The surface of the cobalamin-binding protein from Bacillota that this minibinder covered was largely helical, a stretch of hydrophobic side chains interspersed with charged ones. All structures and outcomes described here were computed, and none was tested in the laboratory.

Target sequence: MRDELLKSFVDMDEQEAVRIARELIETDGGAAAVLDTCKEAMEEVGRLFEAGEYFLSELIAAGDMFNQIMEFTLPKLQGGEVASIGTMVLGTVLGDVHNIGKDIFKVMAEASGINVIDIGIDLPHEKFVEAIKEHKPELVGMSCLITLGVDSMKRTIEVIREAGLRDDIKIIIGGGRVSQAVMEHVGADAWADDAARGVRLSKELLGKE

Starting binder: RRRIVERFLRSFRRFFREFKEEAEEILEEFREARRSGGDDDGDDDIYEYFAAFVKDFLKQLINFIDALIELAKQ

Folding the sequences together gives this model.
Amino acid sequence: MRDELLKSFVDMDEQEAVRIARELIETDGGAAAVLDTCKEAMEEVGRLFEAGEYFLSELIAAGDMFNQIMEFTLPKLQGGEVASIGTMVLGTVLGDVHNIGKDIFKVMAEASGINVIDIGIDLPHEKFVEAIKEHKPELVGMSCLITLGVDSMKRTIEVIREAGLRDDIKIIIGGGRVSQAVMEHVGADAWADDAARGVRLSKELLGKE
Amino acid sequence: RRRIVERFLRSFRRFFREFKEEAEEILEEFREARRSGGDDDGDDDIYEYFAAFVKDFLKQLINFIDALIELAKQ
Repeated sequence: MRDELLKSFVDMDEQEAVRIARELIETDGGAAAVLDTCKEAMEEVGRLFEAGEYFLSELIAAGDMFNQIMEFTLPKLQGGEVASIGTMVLGTVLGDVHNIGKDIFKVMAEASGINVIDIGIDLPHEKFVEAIKEHKPELVGMSCLITLGVDSMKRTIEVIREAGLRDDIKIIIGGGRVSQAVMEHVGADAWADDAARGVRLSKELLGKE
Repeated sequence: RRRIVERFLRSFRRFFREFKEEAEEILEEFREARRSGGDDDGDDDIYEYFAAFVKDFLKQLINFIDALIELAKQ
């Protein structure tokens, strides 16, 4: 069934892809099999787009098929209890209004037991200080997608230090502009350029694995 | 627990809607450039922007699926 789902998805045979996914989801481990197969399909669709064999219409169709399949796949992913392991204040620094990566990270962190207090986007430095005082988190997450966001992160961390709060928290930075050098420059404790790494490092900073 | 799944669905729907809206805007710019004579460097810039936009979309979608796979392991 996985090979048939992969082929029908990549070939944009929506009816067949949805039919097979509905059958596969009812088997043992079917939710994982559907997700693994959709990942393989999207990677192949991406390859075909880069090769010039597929175009925008195929990408839209693929996303629509994935969305349809997720509507009945995601309810099957009901997990057990998720115990709280700590609290994170999370925000995007001044000058950065784009945020899809933060949403992905937030969901993964919450699934791992991190209580995420999302204070928003395009934040002045003082909003982080206010949130730290109010919520007393173990972690602060900052993200930026643009070059000007690096200076804003540095200033925000300076303002946190000036308020006497720096030693009470661990700071992780994220986004497309972060690196080891940026982490050292702004004075953060960790950096991540993808959501899964960000959650793993957050758990390590909390003393969890 | 169901709230985490509902947030995932809501985030994906927003992400995909934004992709479709931006893709339609890019396509309209492409059609307009073609109507205006269609032989300038603007066409090449639109293609490069579109390719980068699609690569970013595919990367973000794969990250969504990886997150779902990790959730499925719990």

The binder laid two helices across this surface. The first set F8, F12 and F15 against the target's V107, F66 and I100, while the second set F50 against the target's F49, and L61 and I65 against its M42. Each round mutated the working design, the best binder so far, and was judged against it.

The binder was first changed by F16->T/F64->W. What followed for binding was a predicted impairment. F16 had rested on the target's I60, G63 and D64, and F64 on its I100 and I104. The variant could not be placed reliably, so neither lost packing at 16 nor crowding at 64 could be confirmed.

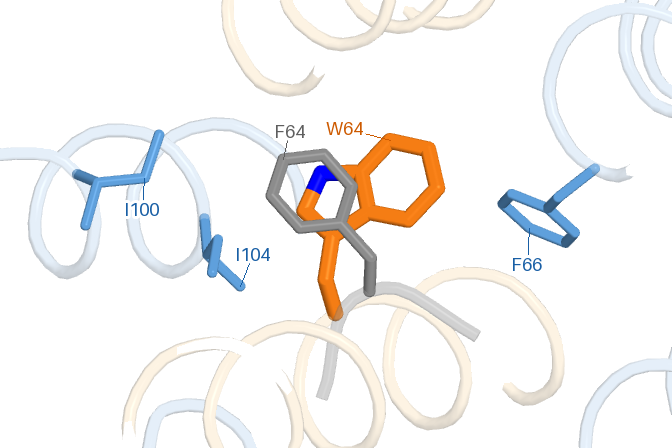
F64->W, overlaid on the earlier pose, near target F66, I100 and I104, with the old side chain gray, the new one orange and target residues blue. Each close-up shows one of several predicted models, with close polar atoms joined by dashes; the text goes by what most predictions agree on, which may be fewer bonds.

Where K20->D/L58->M was made, predicted affinity slipped. K20 had formed a salt bridge with the target's D64, which an aspartate might instead repel, and L58 had lain against the target's G46. Again the binding mode was too uncertain to test an explanation.

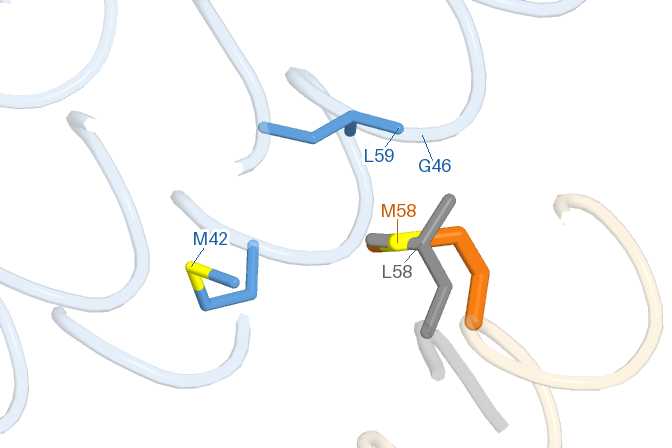
L58->M near target M42, G46 and L59.

Set against the working design, the F57->W/L71->Y variant was predicted to bind far tighter. F57 had lacked a steady partner, whereas tryptophan reached the target's M42. L71 had only grazed the target's A111, whereas tyrosine lay against G79, V82 and A111. Both larger side chains apparently covered unused surface, and the pair was kept.

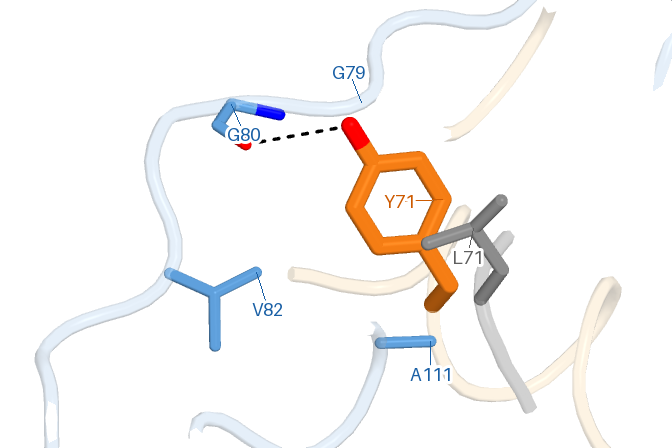
L71->Y with target G79, G80, V82 and A111.

Predicted binding after E18->W/F50->V improved. Position 18 gave up its contact with the target's I100, while V50 retained the target's F49 and L56 and added F55. The smaller side chain may have let this end settle, since binder F19 and I26 also gained contacts. Both mutations were carried forward.

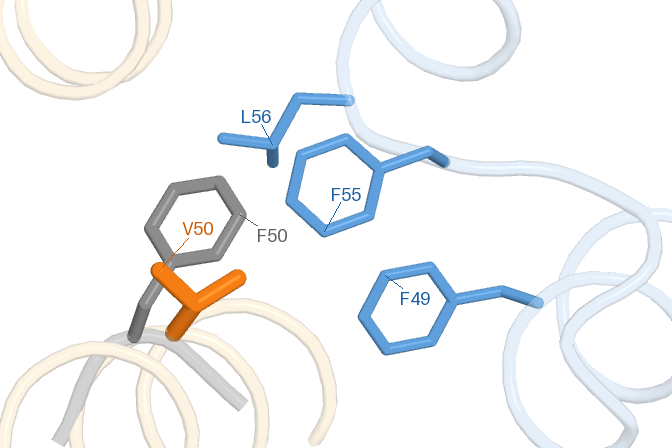
F50->V beside target F49, F55 and L56.

The binder was next changed by A51->L/A67->W. What followed was a large predicted impairment. L51 now met the target's F49, and W67 touched its A111 as well as M108. However, binder N63 and F64 lost contact with the target's A196 and V107, respectively, suggesting that added bulk displaced its neighbours.

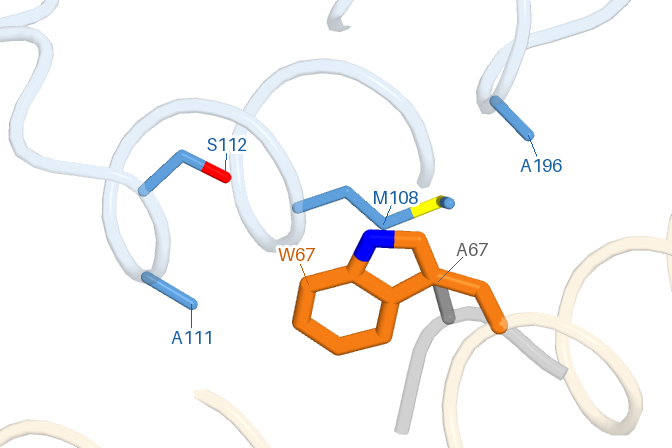
A67->W among target M108, A111, S112 and A196.

Where L27->N/W57->Y was made, modelled affinity was roughly preserved. L27 had leaned on the target's F55 and L56, but asparagine scarcely reached L56, and Y57 let go of the target's M42. New contacts from binder F12 and F15 may have compensated. The working design stood.

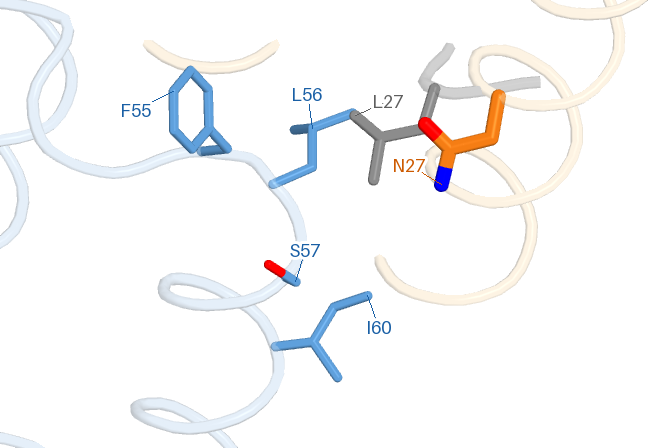
L27->N near target F55, L56, S57 and I60.

Compared with the working design, the V5->Y/F64->L variant was expected to bind tighter. Position 5 traded the target's L74 for L77 and a hydrogen bond to the Q78 backbone. L64 kept the target's I104 and M108 but released V107, and binder Y71 gained a backbone hydrogen bond with the target's G80. Better anchoring of this loop plausibly helped, and both mutations were adopted.

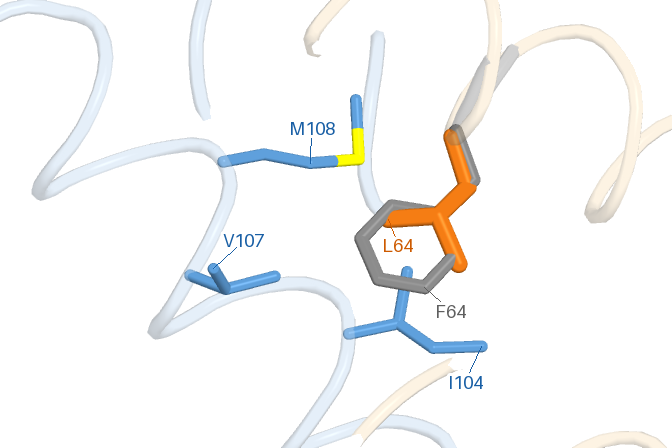
F64->L facing target I104, V107 and M108.

Computed binding after V54->M/I65->L deteriorated sharply. V54 had touched the target's F49 and L59, but methionine held only L59. L65 kept isoleucine's partners, the target's K39 and F66. Suspicion therefore fell on the long methionine, which may have fitted poorly where a compact valine had sat.

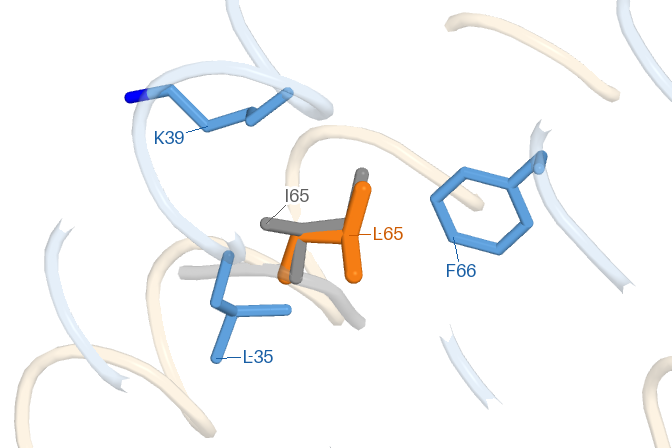
I65->L with target L35, K39 and F66.

The binder was then changed by R2->M/F30->T. The predicted consequence was impairment. Methionine still touched the target's P75 but lost arginine's hydrogen bond to that backbone, and threonine gave up the contact F30 had made with the target's F55. Either loss could have mattered.

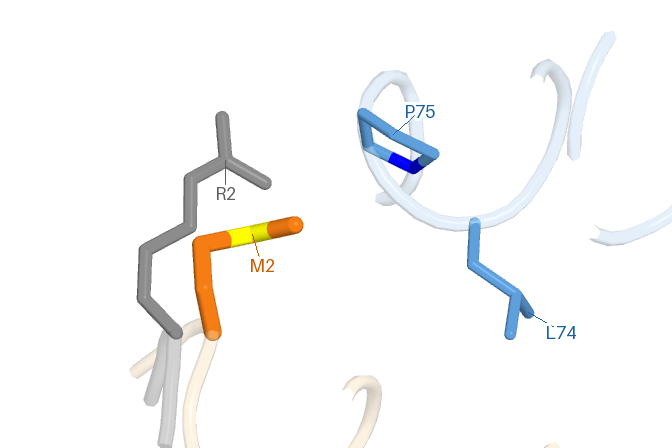
R2->M beside target L74 and P75.

Where R7->K/R13->K was made, predicted affinity held about level. The lysines preserved the salt bridges to the target's E110 and E71, respectively, so either positive side chain seemed to serve. Neither mutation was kept.

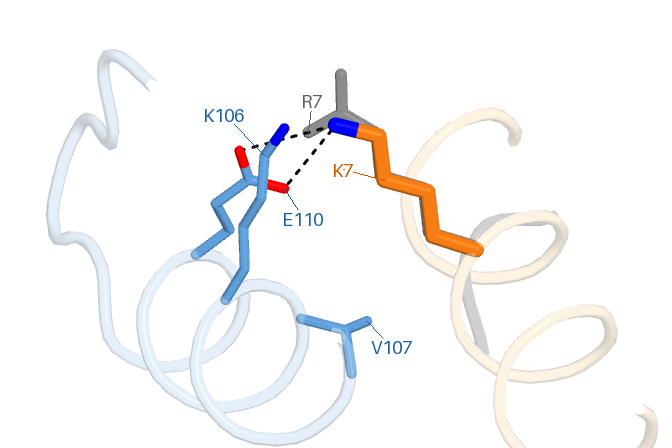
R7->K near target K106, V107 and E110.

Against the working design, the Y5->F/V50->Y variant was predicted to bind far more weakly. F5 still met the target's L77 but, lacking a hydroxyl, lost the hydrogen bond to Q78. Binder Y71 also lost its backbone bond to the target's G80. Y50 kept valine's partners, yet binder A23 and I26 shed contacts, hinting at crowding. The two effects could not be separated.

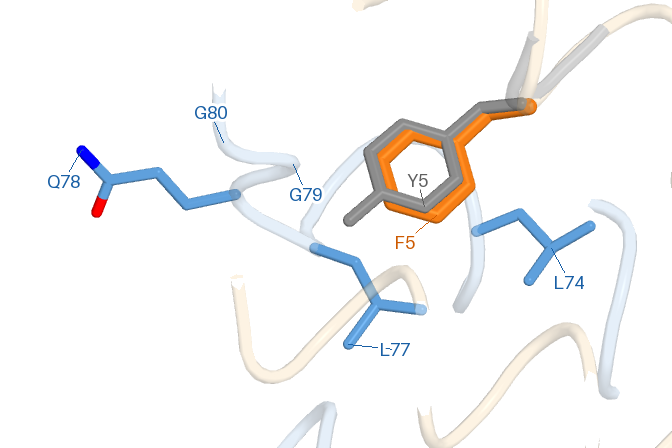
Y5->F with target L74, L77, Q78, G79 and G80.

Modelled binding after F16->P/I62->L deteriorated greatly. F16 had spanned the target's G63, F66 and N67, whereas proline only brushed D64 and N67. L62 kept the target's E43 but lost K39. Proline, unable to donate a backbone hydrogen bond, may also have bent the first helix, where A23 and I26 lost their hold.

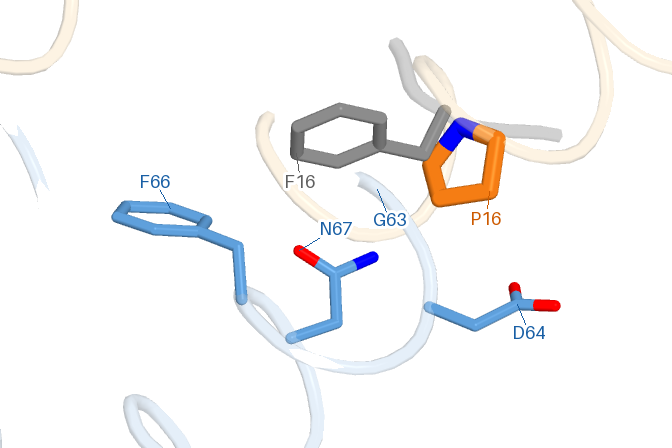
F16->P opposite target G63, D64, F66 and N67.

The binder was changed by L9->T/N63->E. No clear net effect on binding was predicted. Threonine gave up most of leucine's contact with the target's M70, E71 and L74, while E63 stayed on the target's A196 but brought a like charge near D194. The contacts did not explain this tolerance, and the pair was set aside.

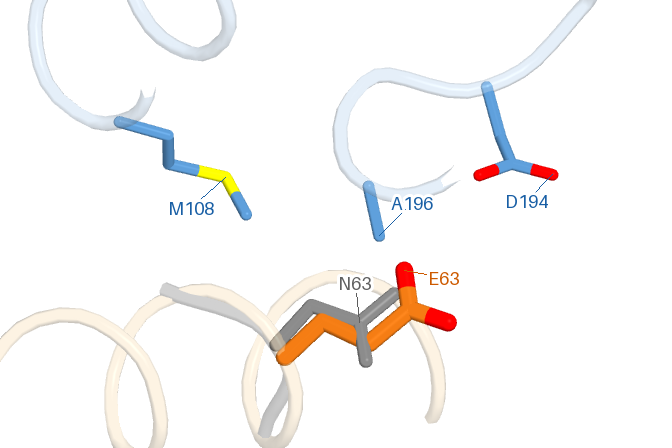
N63->E near target M108, D194 and A196.

Where R7->K/I65->L was made, expected affinity was essentially preserved. K7 still paired with the target's E110, and L65 with its K39 and F66. Although not adopted, this variant pointed further to V54->M as the cause of the earlier sharp decline.

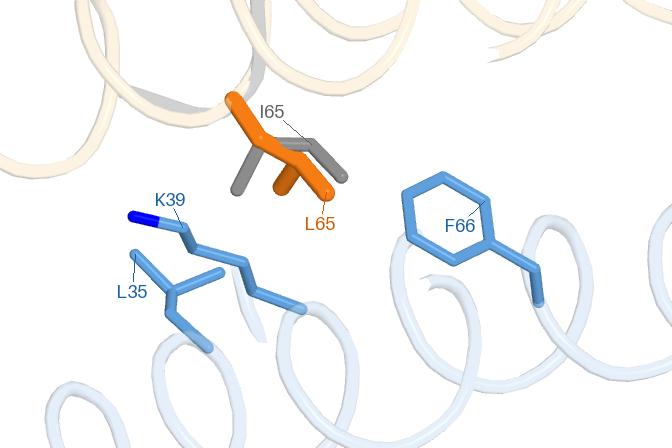
I65->L beside target L35, K39 and F66.

The R7->K/Y71->V variant and the working design were predicted to bind about equally. The salt bridge persisted, and valine kept the backbone bond to the target's G80 and contact with V82 and A111, losing tyrosine's additional hydrogen bond. The ring thus seemed dispensable in this setting, though Y71 stayed.

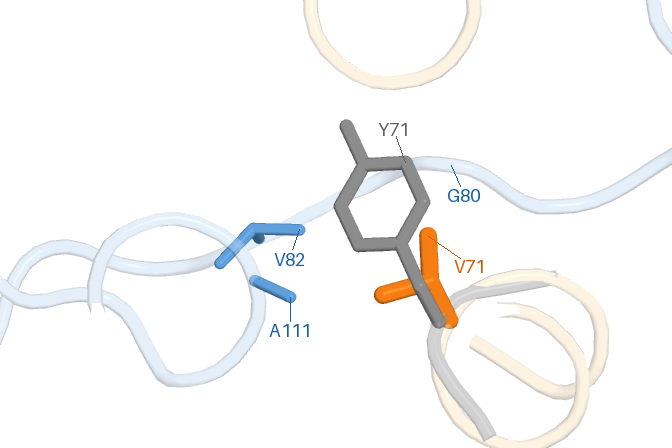
Y71->V with target G80, V82 and A111.

Predicted binding after R2->T/V50->M remained comparable. M50 kept the target's F49 and L56, while T2 lost P75 altogether. That this loss was tolerated suggested F30->T had been the costlier partner of R2->M. The working design was unchanged.

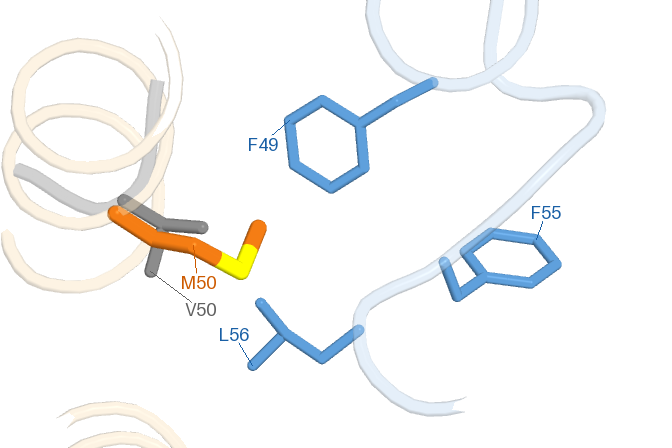
V50->M beside target F49, F55 and L56.

The best design carried V5->Y/E18->W/F50->V/F57->W/F64->L/L71->Y. It had a confidently modelled interface and was predicted to bind far better than the starting binder.

Final binder: RRRIYERFLRSFRRFFRWFKEEAEEILEEFREARRSGGDDDGDDDIYEYVAAFVKDWLKQLINLIDALIEYAKQ

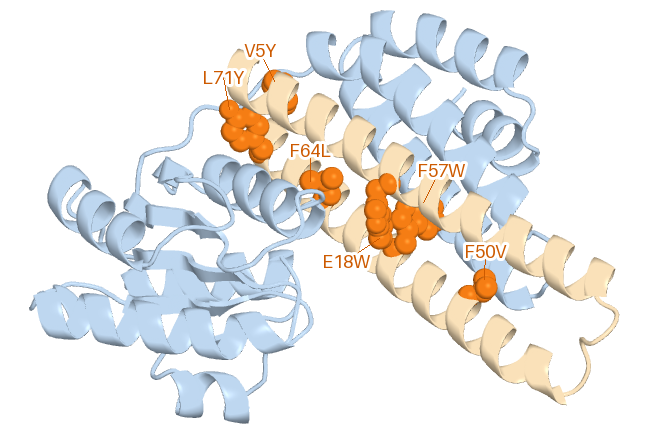
The final complex, with the target pale blue, the binder pale orange and side chains differing from the start as orange spheres.

The predictions favored hydrophobic side chains sized to their sites, although paired mutations left individual contributions inferred. Binder F8, F12, F15, F16 and W57 covered the target's central helices, and F30 met its F55. Aliphatic residues suited the rest: valine or methionine at binder position 50, valine at 54, leucine at 64, and isoleucine or leucine at 65. The target's loop from L77 to V82 was best served by tyrosine at binder position 5, with tyrosine or valine at 71. Arginine or lysine at binder positions 7 and 13 matched the target's E110 and E71.

The predictions disfavored variants that replaced binder F16 or F30 with small residues, reversed the charge at 20, lengthened 54, enlarged 51 and 67 together, or placed tyrosine at 50 while removing the hydroxyl at 5. Extra bulk appeared useful mainly where it reached uncovered target surface without dislodging neighbouring contacts.